# How a Nanobody Reads a Helical Face of a MurR/RpiR Family Regulator

The target is a MurR/RpiR family transcriptional regulator from Lactobacillus taiwanensis; the sequence shown may be only one domain of it. Proteins of this family bind DNA through a helix-turn-helix domain and often control genes of sugar metabolism.

Target sequence: MENIIDKIYGQLNKMLASDQKIGKTIIEDPVKVMNVTIFHLAKRAEVSDASITRFCRNLSLSDFHELKIMLAQSVGRRESESLKKYLRMICKLH

The binder is a nanobody, a single antibody domain that makes contact mainly through three loops, CDR1, CDR2 and CDR3. Residues are numbered sequentially along each chain.

Starting nanobody: QVQLVESGGGLVQPGRSLRLSCAASGYDGLIVLMAWYRQAPGKQRELVASILESGSTLYADSVKGRFTISRDNGKNTVYLQMNSLKPEDTAVYYCNVNFSGYWGQGTQVTVSS

A model of the two together, with the target as the first chain:
């Protein structure tokens, strides 16, 4: 299964300028993006709210809510790997 | 405090190779993407190559087939193997994480006969 961050990254060079701004903003801090409103993301990426909706649809997502779900899945997988490293380190200290 | 330390630059003749390295430390958050940029005198900094933790890569058209980006899992270190170097590759090379605003000092690459 391709995670949404990989999908955004793979299309980044082919995106229009507004979509590139959104994609880069997401990659910069995906955890923050999944916790903010569409208005906040649009402001941070310097695009319109409508641009966020179009961006989602260009990724075959229905809306920003679905984008947030996909980001949470991608972040959850990565945090699980980081937690594994942390737990192994703690176990070695004990 | 984020630190990005680039190394491996130098003066080489056209057609030769160099290998750049960059170690990232102190980044608060997930390092999803690592990238190399370059900036020649009087020009804007441009993306050269980028690589996701998954191994997916992107290259600028001007370096495709000559440069190879790679990363070391677990060391937060990115590399750039630069083959068949040309004078137009002359620049200061910078690494970056996550398209962030953090930058190091860079490493100078000069290709001159």
């Amino acid at each position: 299964m391709e995670n949404i961050i990989d999908k955004i990254y793979g299309q980044l060079n082919k995106m229009l300028a507004s979509d590139q701004k959104i994609g880069k903003t997401i990659i910069e801090d995906p955890v923050k993006v999944m916790n903010v409103t569409i208005f906040h993301l649009a402001k941070r990426a310097e695009v319109s709210d409508a641009s966020i909706t179009r961006f989602c649809r260009n990724l075959s997502l229905s809306d920003f809510h679905e984008l947030k779900i996909m980001l949470a899945q991608s972040v959850g997988r990565r945090e699980s790997e980081s937690l594994k490293k942390y737990l192994r380190m703690i176990c070695k200290l004990h | 405090q984020v630190q990005l330390v680039e190394s491996g630059g130098g003066l080489v003749q056209p057609g030769r190779s160099l290998r750049l390295s960059c170690a990232a430390s102190g980044y608060d958050g997930l390092i999803v993407l690592m990238a190399w940029y370059r900036q020649a005198p009087g020009k804007q900094r441009e993306l050269v190559a980028s690589i996701l933790e998954s191994g997916s890569t992107l290259y600028a058209d001007s370096v495709k087939g000559r440069f190879t980006i790679s990363r070391d899992n677990g060391k937060n270190t990115v590399y750039l193997q630069m083959n068949s170097l040309k004078p137009e590759d002359t620049a200061v090379y910078y690494c970056n994480v996550n398209f962030s605003g953090y930058w190091g000092q860079g490493t100078q690459v000069t290709v001159s006969s």

All structures here are modelled, and each effect on binding is a computed judgement, drawn from how a structure prediction model rated the interface; nothing was measured.

## The site on the target

The site is a helical surface that mixes greasy and charged residues. Target Y9 lies at its center, with I27 and L12 nearby and D6, K24, E28 and R78 around them. In the starting model, CDR2 covers Y9: S50 and L58 hydrogen-bond to it, while L52 and S56 lie against it. S54 hydrogen-bonds to D6, and E53 forms a salt bridge with R78. From CDR1, L33 reaches Y9 and I27, and L30 rests on R78. From CDR3, F99 sits among L12, K24 and I27, and N98 lies against E28.

Each candidate below changes the working design, which is the best design so far.

## CDR1 center and CDR3 edge: positions 32, 33 and 101

The first candidate carries V32W, in CDR1. It is predicted to weaken binding. V32 only grazes target I5 and R78, and with W32 the model no longer settles on a trustworthy interface. The much larger indole may simply be too bulky here. The working design stays as it was.

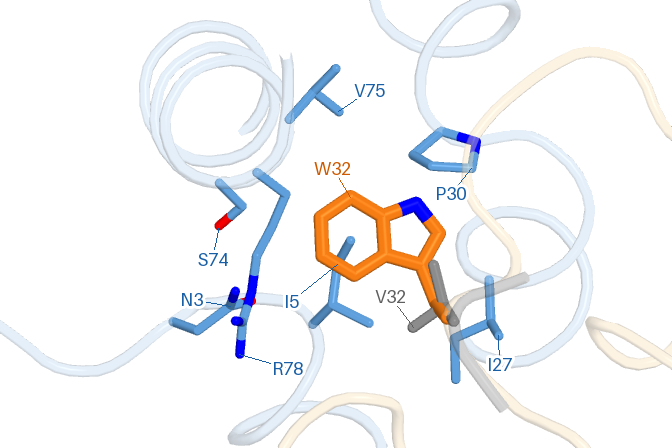
V32W in close-up, with the old side chain gray, the new one orange and target residues, including I5, I27 and R78, blue. In every panel, a dashed line is a polar contact in that particular model; the discussion ignores those that don't recur across predictions.

L33F, also in CDR1, is predicted to weaken binding. L33 lies against target Y9 and I27, and no reliable placement emerges for F33. Both side chains are hydrophobic, so the likelier problem is the size or shape of the ring. L33 is kept.

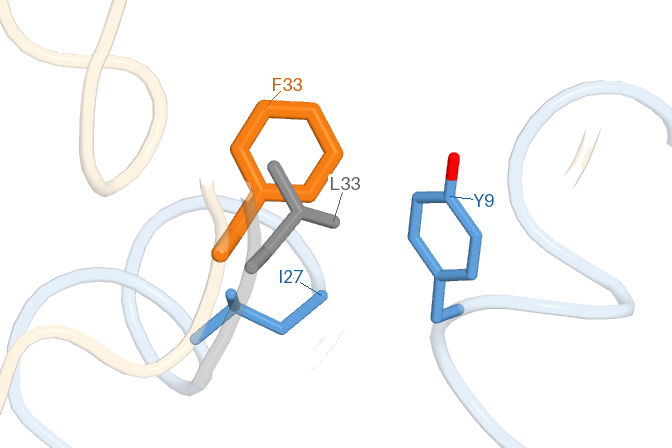
L33F beside target Y9 and I27.

G101D places an acid in CDR3. Predicted binding is essentially unchanged. G101 sits at the fringe, in slight contact with target E28, and D101 does much the same. Two acids near each other might be expected to repel, but the contact is probably too slight to matter. G101 stays.

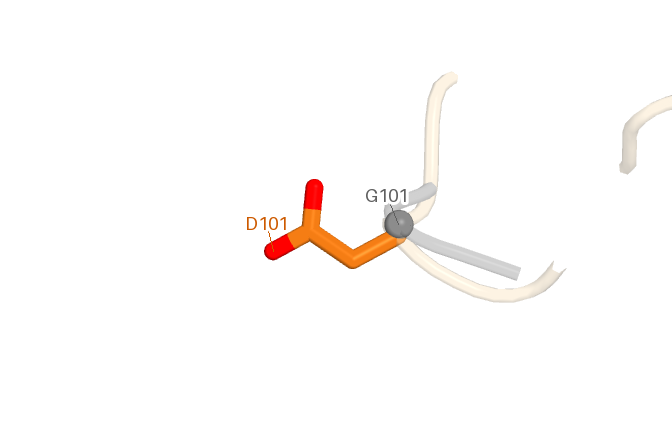
G101D at the edge of the interface, where no target residue is close enough to be drawn.

## CDR1 meets CDR2: positions 30 to 33 and 50 to 58

The next candidate pairs V32L in CDR1 with I51N in CDR2. Together they are predicted to weaken binding. V32 touches target I5 and R78 lightly, I51 touches Y9 lightly, and the changed pair yields no dependable interface. N51 trades a greasy side chain for a polar one, which may be a cost, but the two effects cannot be separated. Neither mutation is adopted.

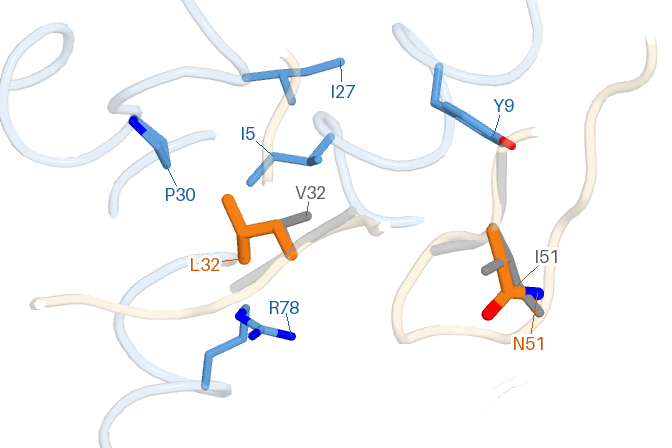
V32L and I51N laid onto the earlier design's pose, near target I5, Y9, I27 and R78.

L30P in CDR1 is combined with L52F in CDR2. This candidate is predicted to weaken binding. L30 rests on target R78 and L52 on D6 and Y9; neither contact can be confirmed after the change. Proline restricts the backbone and phenylalanine adds bulk, so either could be at fault. The working design is unchanged.

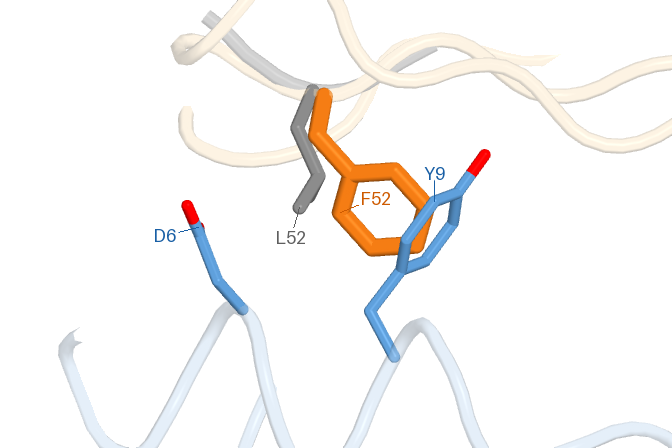
L52F laid onto the earlier design's pose, beside target D6 and Y9.

S50F and L52F bring two aromatic rings into CDR2. The pair is predicted to weaken binding. S50 hydrogen-bonds to target Y9 through both its backbone and its side chain, and L52 covers D6 and Y9. F50 has no hydroxyl to replace the side-chain bond, a plausible loss, though L52F may contribute too. S50 and L52 remain.

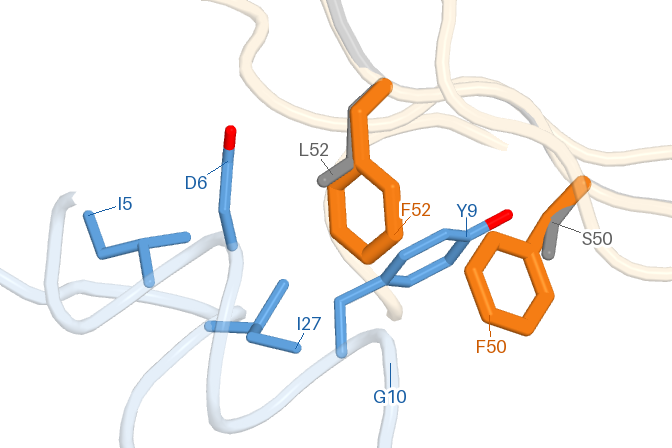
S50F and L52F laid onto the earlier design's pose, around target D6, Y9 and I27.

L33R in CDR1 is joined by L58T in CDR2. The combination is predicted to weaken binding. L33 contacts target Y9 and I27; L58 packs against Y9 and hydrogen-bonds to it through its backbone. The model cannot place the altered pair with confidence. A charge set against greasy I27 is a likely cost, but the part played by T58 is unknown. Both leucines stay.

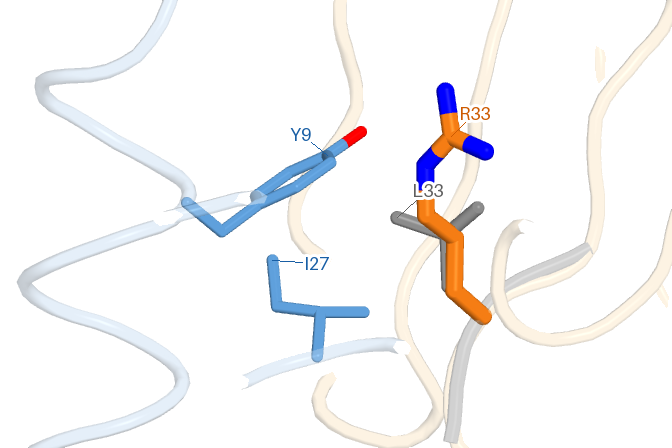
L33R laid onto the earlier design's pose, beside target Y9 and I27.

## CDR2 and CDR3 side by side: positions 52 to 56 and 99 to 100

S56Q in CDR2 is paired with F99W in CDR3. Together they are predicted to weaken binding. S56 lies against target Y9, and F99 sits among L12, K24 and I27; the new side chains have no reliable pose. Both are larger than those they replace, so crowding is possible at either position. Neither is carried forward.

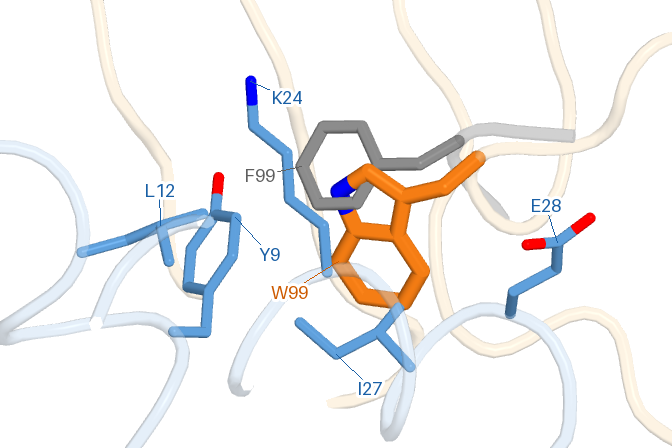
F99W laid onto the earlier design's pose, among target L12, K24 and I27.

F99R, in CDR3, is predicted to weaken binding. The phenylalanine's contacts with target L12, K24 and I27 give way to an interface the model cannot vouch for. Arginine brings a positive charge close to the positive K24 and gives up the aromatic ring, a probable mismatch. F99 is retained.

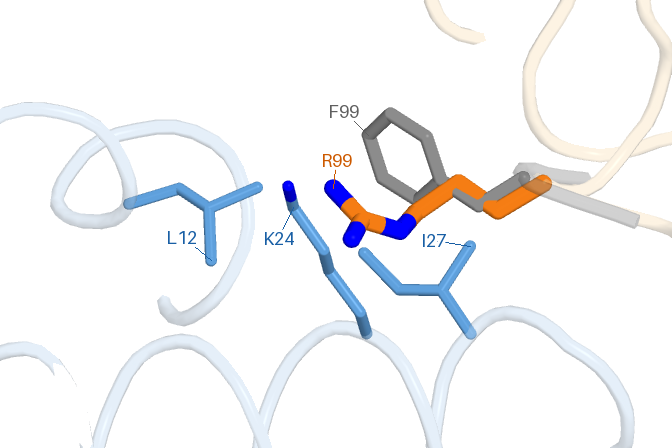
F99R laid onto the earlier design's pose, near target L12, K24 and I27.

L52I, in CDR2, is predicted to weaken binding. L52 packs against target D6 and Y9, whereas I52 has no trustworthy pose. The two side chains are equally greasy and equal in size, so the difference presumably lies in shape. L52 stays.

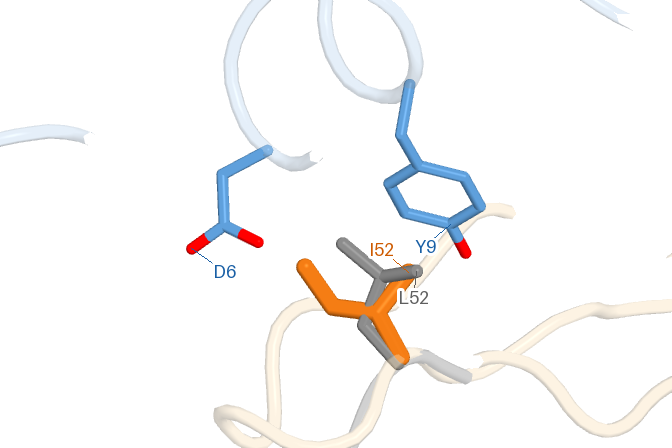
L52I laid onto the earlier design's pose, beside target D6 and Y9.

S54Y, in CDR2, is predicted to weaken binding. S54 is small and hydrogen-bonds to target D6. Y54 also has a hydroxyl, but on a far larger side chain, and that bond is not confidently kept. Bulk is the likely objection. S54 remains.

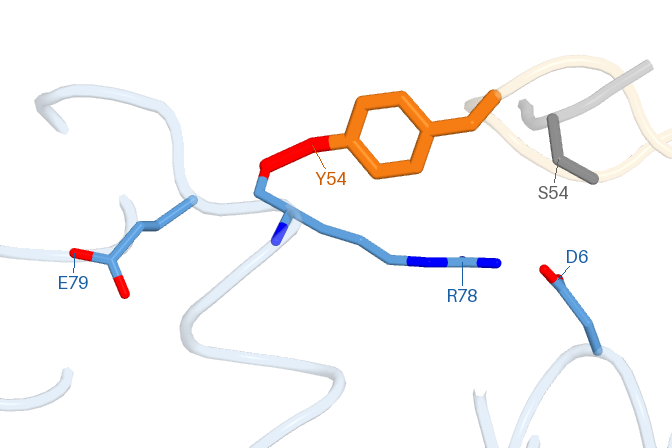
S54Y in close-up, with target D6, R78 and E79.

S54Y appears again, now with S100R in CDR3. The double mutant is predicted to weaken binding. S100 only brushes target E28, an acid that an arginine might in principle attract. Yet no convincing interface forms, and since S54Y alone has the same predicted direction, the effect of R100 stays hidden. The working design holds.

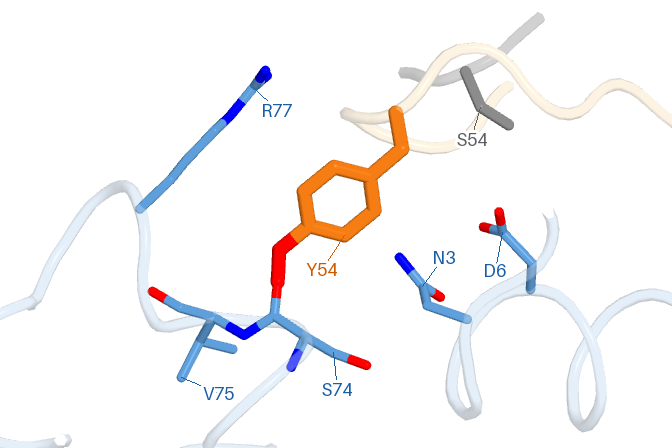
S54Y from the double mutant, with target residues including D6, V75 and R77.

## CDR1 revisited: positions 30, 32 and 33

V32D, in CDR1, is predicted to weaken binding. V32 lies lightly near target I5 and R78. An acid could in principle pair with R78, but the model offers no confident interface that shows it. Placing a charge near greasy I5 may be the cost. V32 is kept.

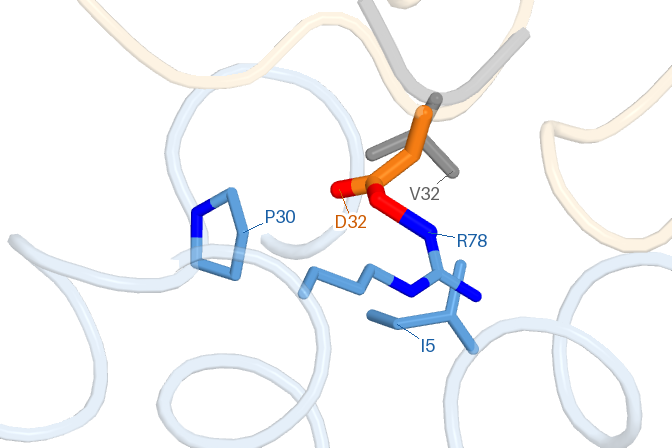
V32D near target I5, P30 and R78.

L30V, in CDR1, leaves predicted binding about the same. V30 still lies against target R78, as L30 does, so trimming a greasy side chain seems tolerable. Elsewhere, the binder's N98 gains a hydrogen bond to the backbone of target E28, with no visible benefit overall. L30 stays in the working design.

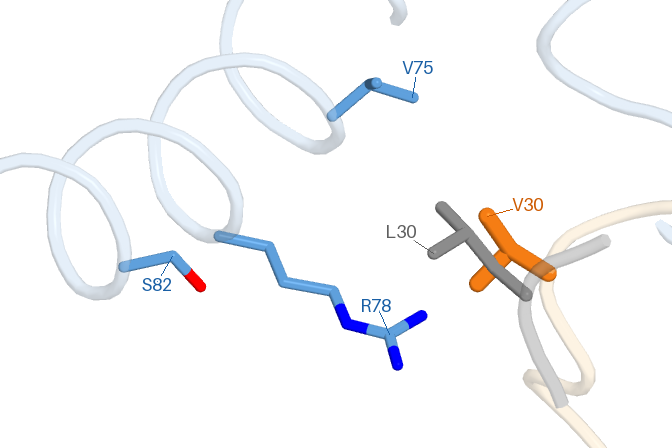
L30V near target V75, R78 and S82.

L33I in CDR1 is combined with S54I in CDR2. The pair is predicted to weaken binding. L33 rests on target Y9 and I27, and S54 hydrogen-bonds to D6; neither interaction is reliably recovered. I54 cannot form a side-chain hydrogen bond, a reasonable suspect, but L33I may share the blame. Both original residues remain.

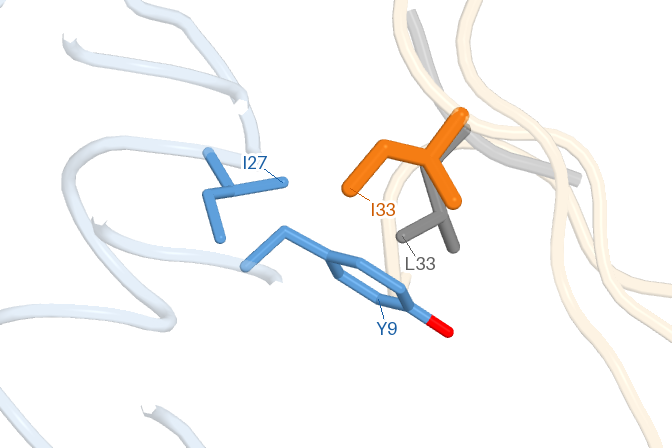
L33I beside target Y9 and I27.

## Around target Y9 and the CDR3 tip: positions 56, 58 and 99

S56N, in CDR2, is predicted to strengthen binding. N56 keeps the contact S56 makes with target Y9, and the binder's N98 gains a hydrogen bond to the backbone of E28. That same gain accompanies L30V without a predicted improvement, so it is not a sufficient explanation, and the contacts leave the cause partly open. N56 enters the working design.

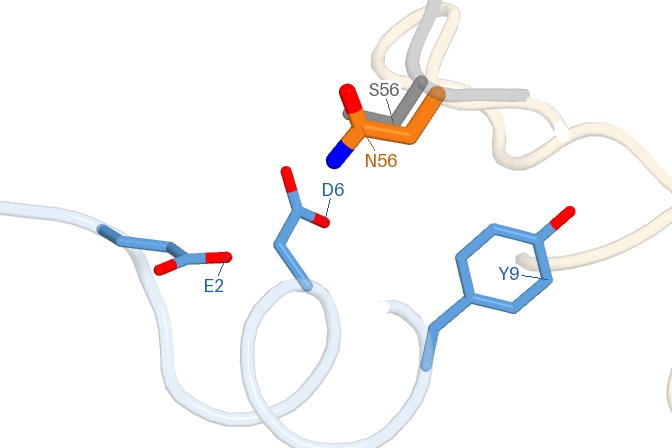
S56N in close-up, with target E2, D6 and Y9.

F99A, in CDR3, is predicted to weaken binding greatly. F99 fills the space among target L12, K24 and I27, and A99 leaves the model without a dependable interface. The small methyl group probably cannot replace the surface that the ring covers. F99 stays.

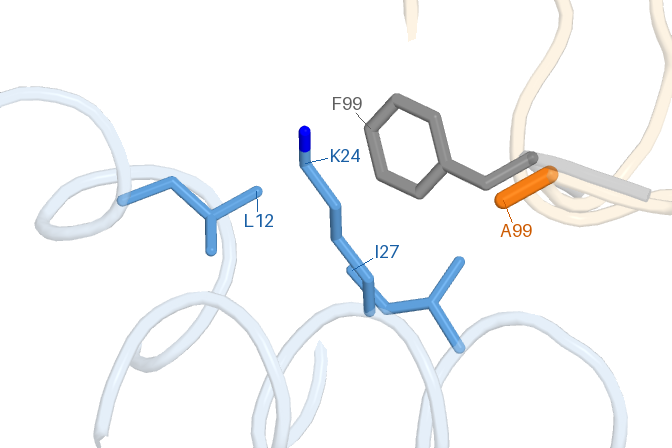
F99A laid onto the earlier design's pose, among target L12, K24 and I27.

L58Q, in CDR2, is predicted to strengthen binding greatly. Q58 still packs against target Y9 and keeps the hydrogen bond made by its own backbone. Its side chain adds another, to the backbone of Y9, which leucine cannot form. This extra polar contact, gained without losing the packing, is the likely reason. Q58 joins N56 in the working design.

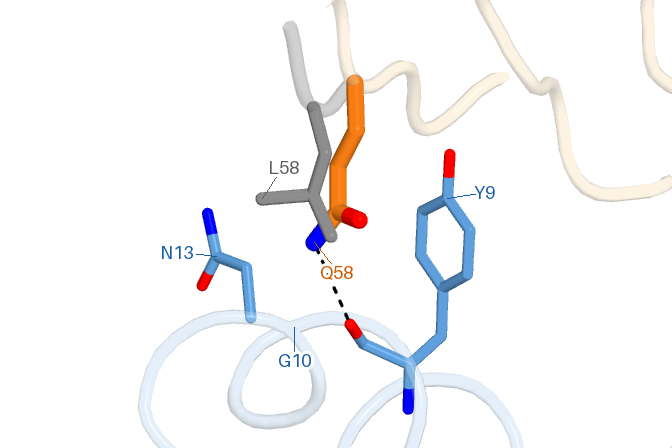
L58Q in close-up, with target Y9, G10 and N13.

## The outer edge of CDR1: positions 29 and 30

G29R and L30I are neighbors in CDR1. Together they are predicted to strengthen binding. G29 has no steady contact with the target; R29 forms a salt bridge with E28 and lies against D29, though it also sits close to the like-charged R44. L30 rests on V75 in the working design, while I30 shifts to target P30 and R78. Opposite charges meeting at E28 probably help, but the share owed to I30 is unresolved. Both mutations are carried forward.

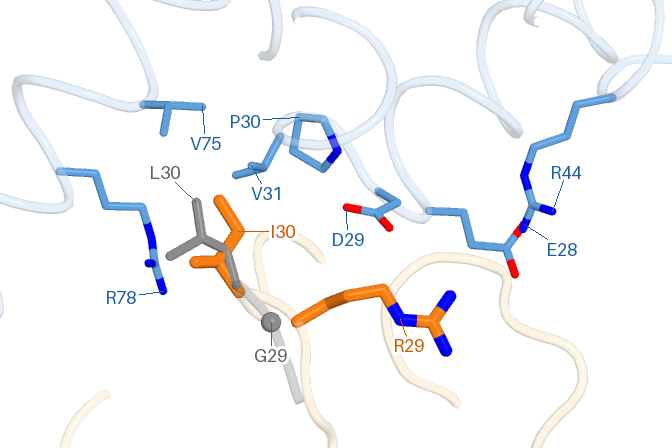
G29R and L30I, with target residues including E28, D29, P30, R44 and R78.

## The assembled interface

The best design overall carries G29R, L30I, S56N and L58Q, and its predicted binding is far stronger than that of the starting nanobody. The model is confident in this interface. N56 now also hydrogen-bonds to target D6, and V32 packs against I27.

Best design: QVQLVESGGGLVQPGRSLRLSCAASGYDRIIVLMAWYRQAPGKQRELVASILESGNTQYADSVKGRFTISRDNGKNTVYLQMNSLKPEDTAVYYCNVNFSGYWGQGTQVTVSS

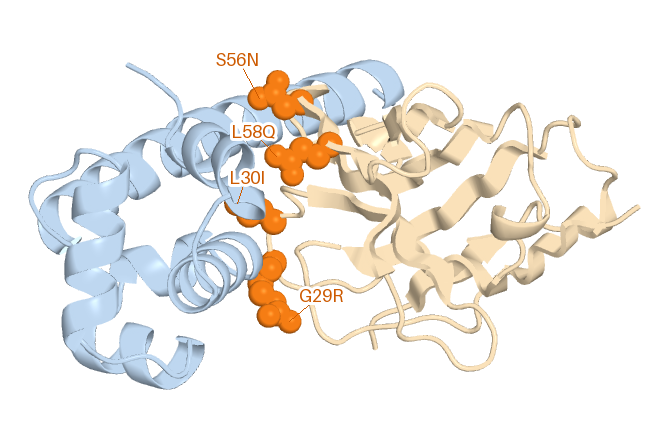
The whole complex, with the target pale blue, the binder pale orange and the side chains that differ from the start shown as orange spheres.

## What this target wants from a binder

The predictions favor a close fit around target Y9. S50 and Q58 bond to it while L33, L52 and N56 pack against it. At position 58, a side chain that both packs and hydrogen-bonds is favored; threonine there was seen only alongside L33R, so it remains unjudged. At 56, asparagine is favored, while glutamine was tried only with F99W.

Leucine is favored at 33 and 52: phenylalanine at 33 and isoleucine at 52 each weaken predicted binding on their own. Position 54 favors a small residue that can hydrogen-bond to D6, and tyrosine is best avoided there. Valine suits 32, where both tryptophan and aspartate fare worse.

In CDR3, position 99 calls for phenylalanine among L12, K24 and I27; alanine and arginine both fail in prediction, alanine severely. Position 101 is tolerant, though aspartate brings no gain.

At the CDR1 edge, a positive charge at 29 suits the acidic E28, with some doubt because it arrived with L30I. Position 30 accepts valine in place of leucine without a predicted change, which suggests that a modest greasy side chain is enough.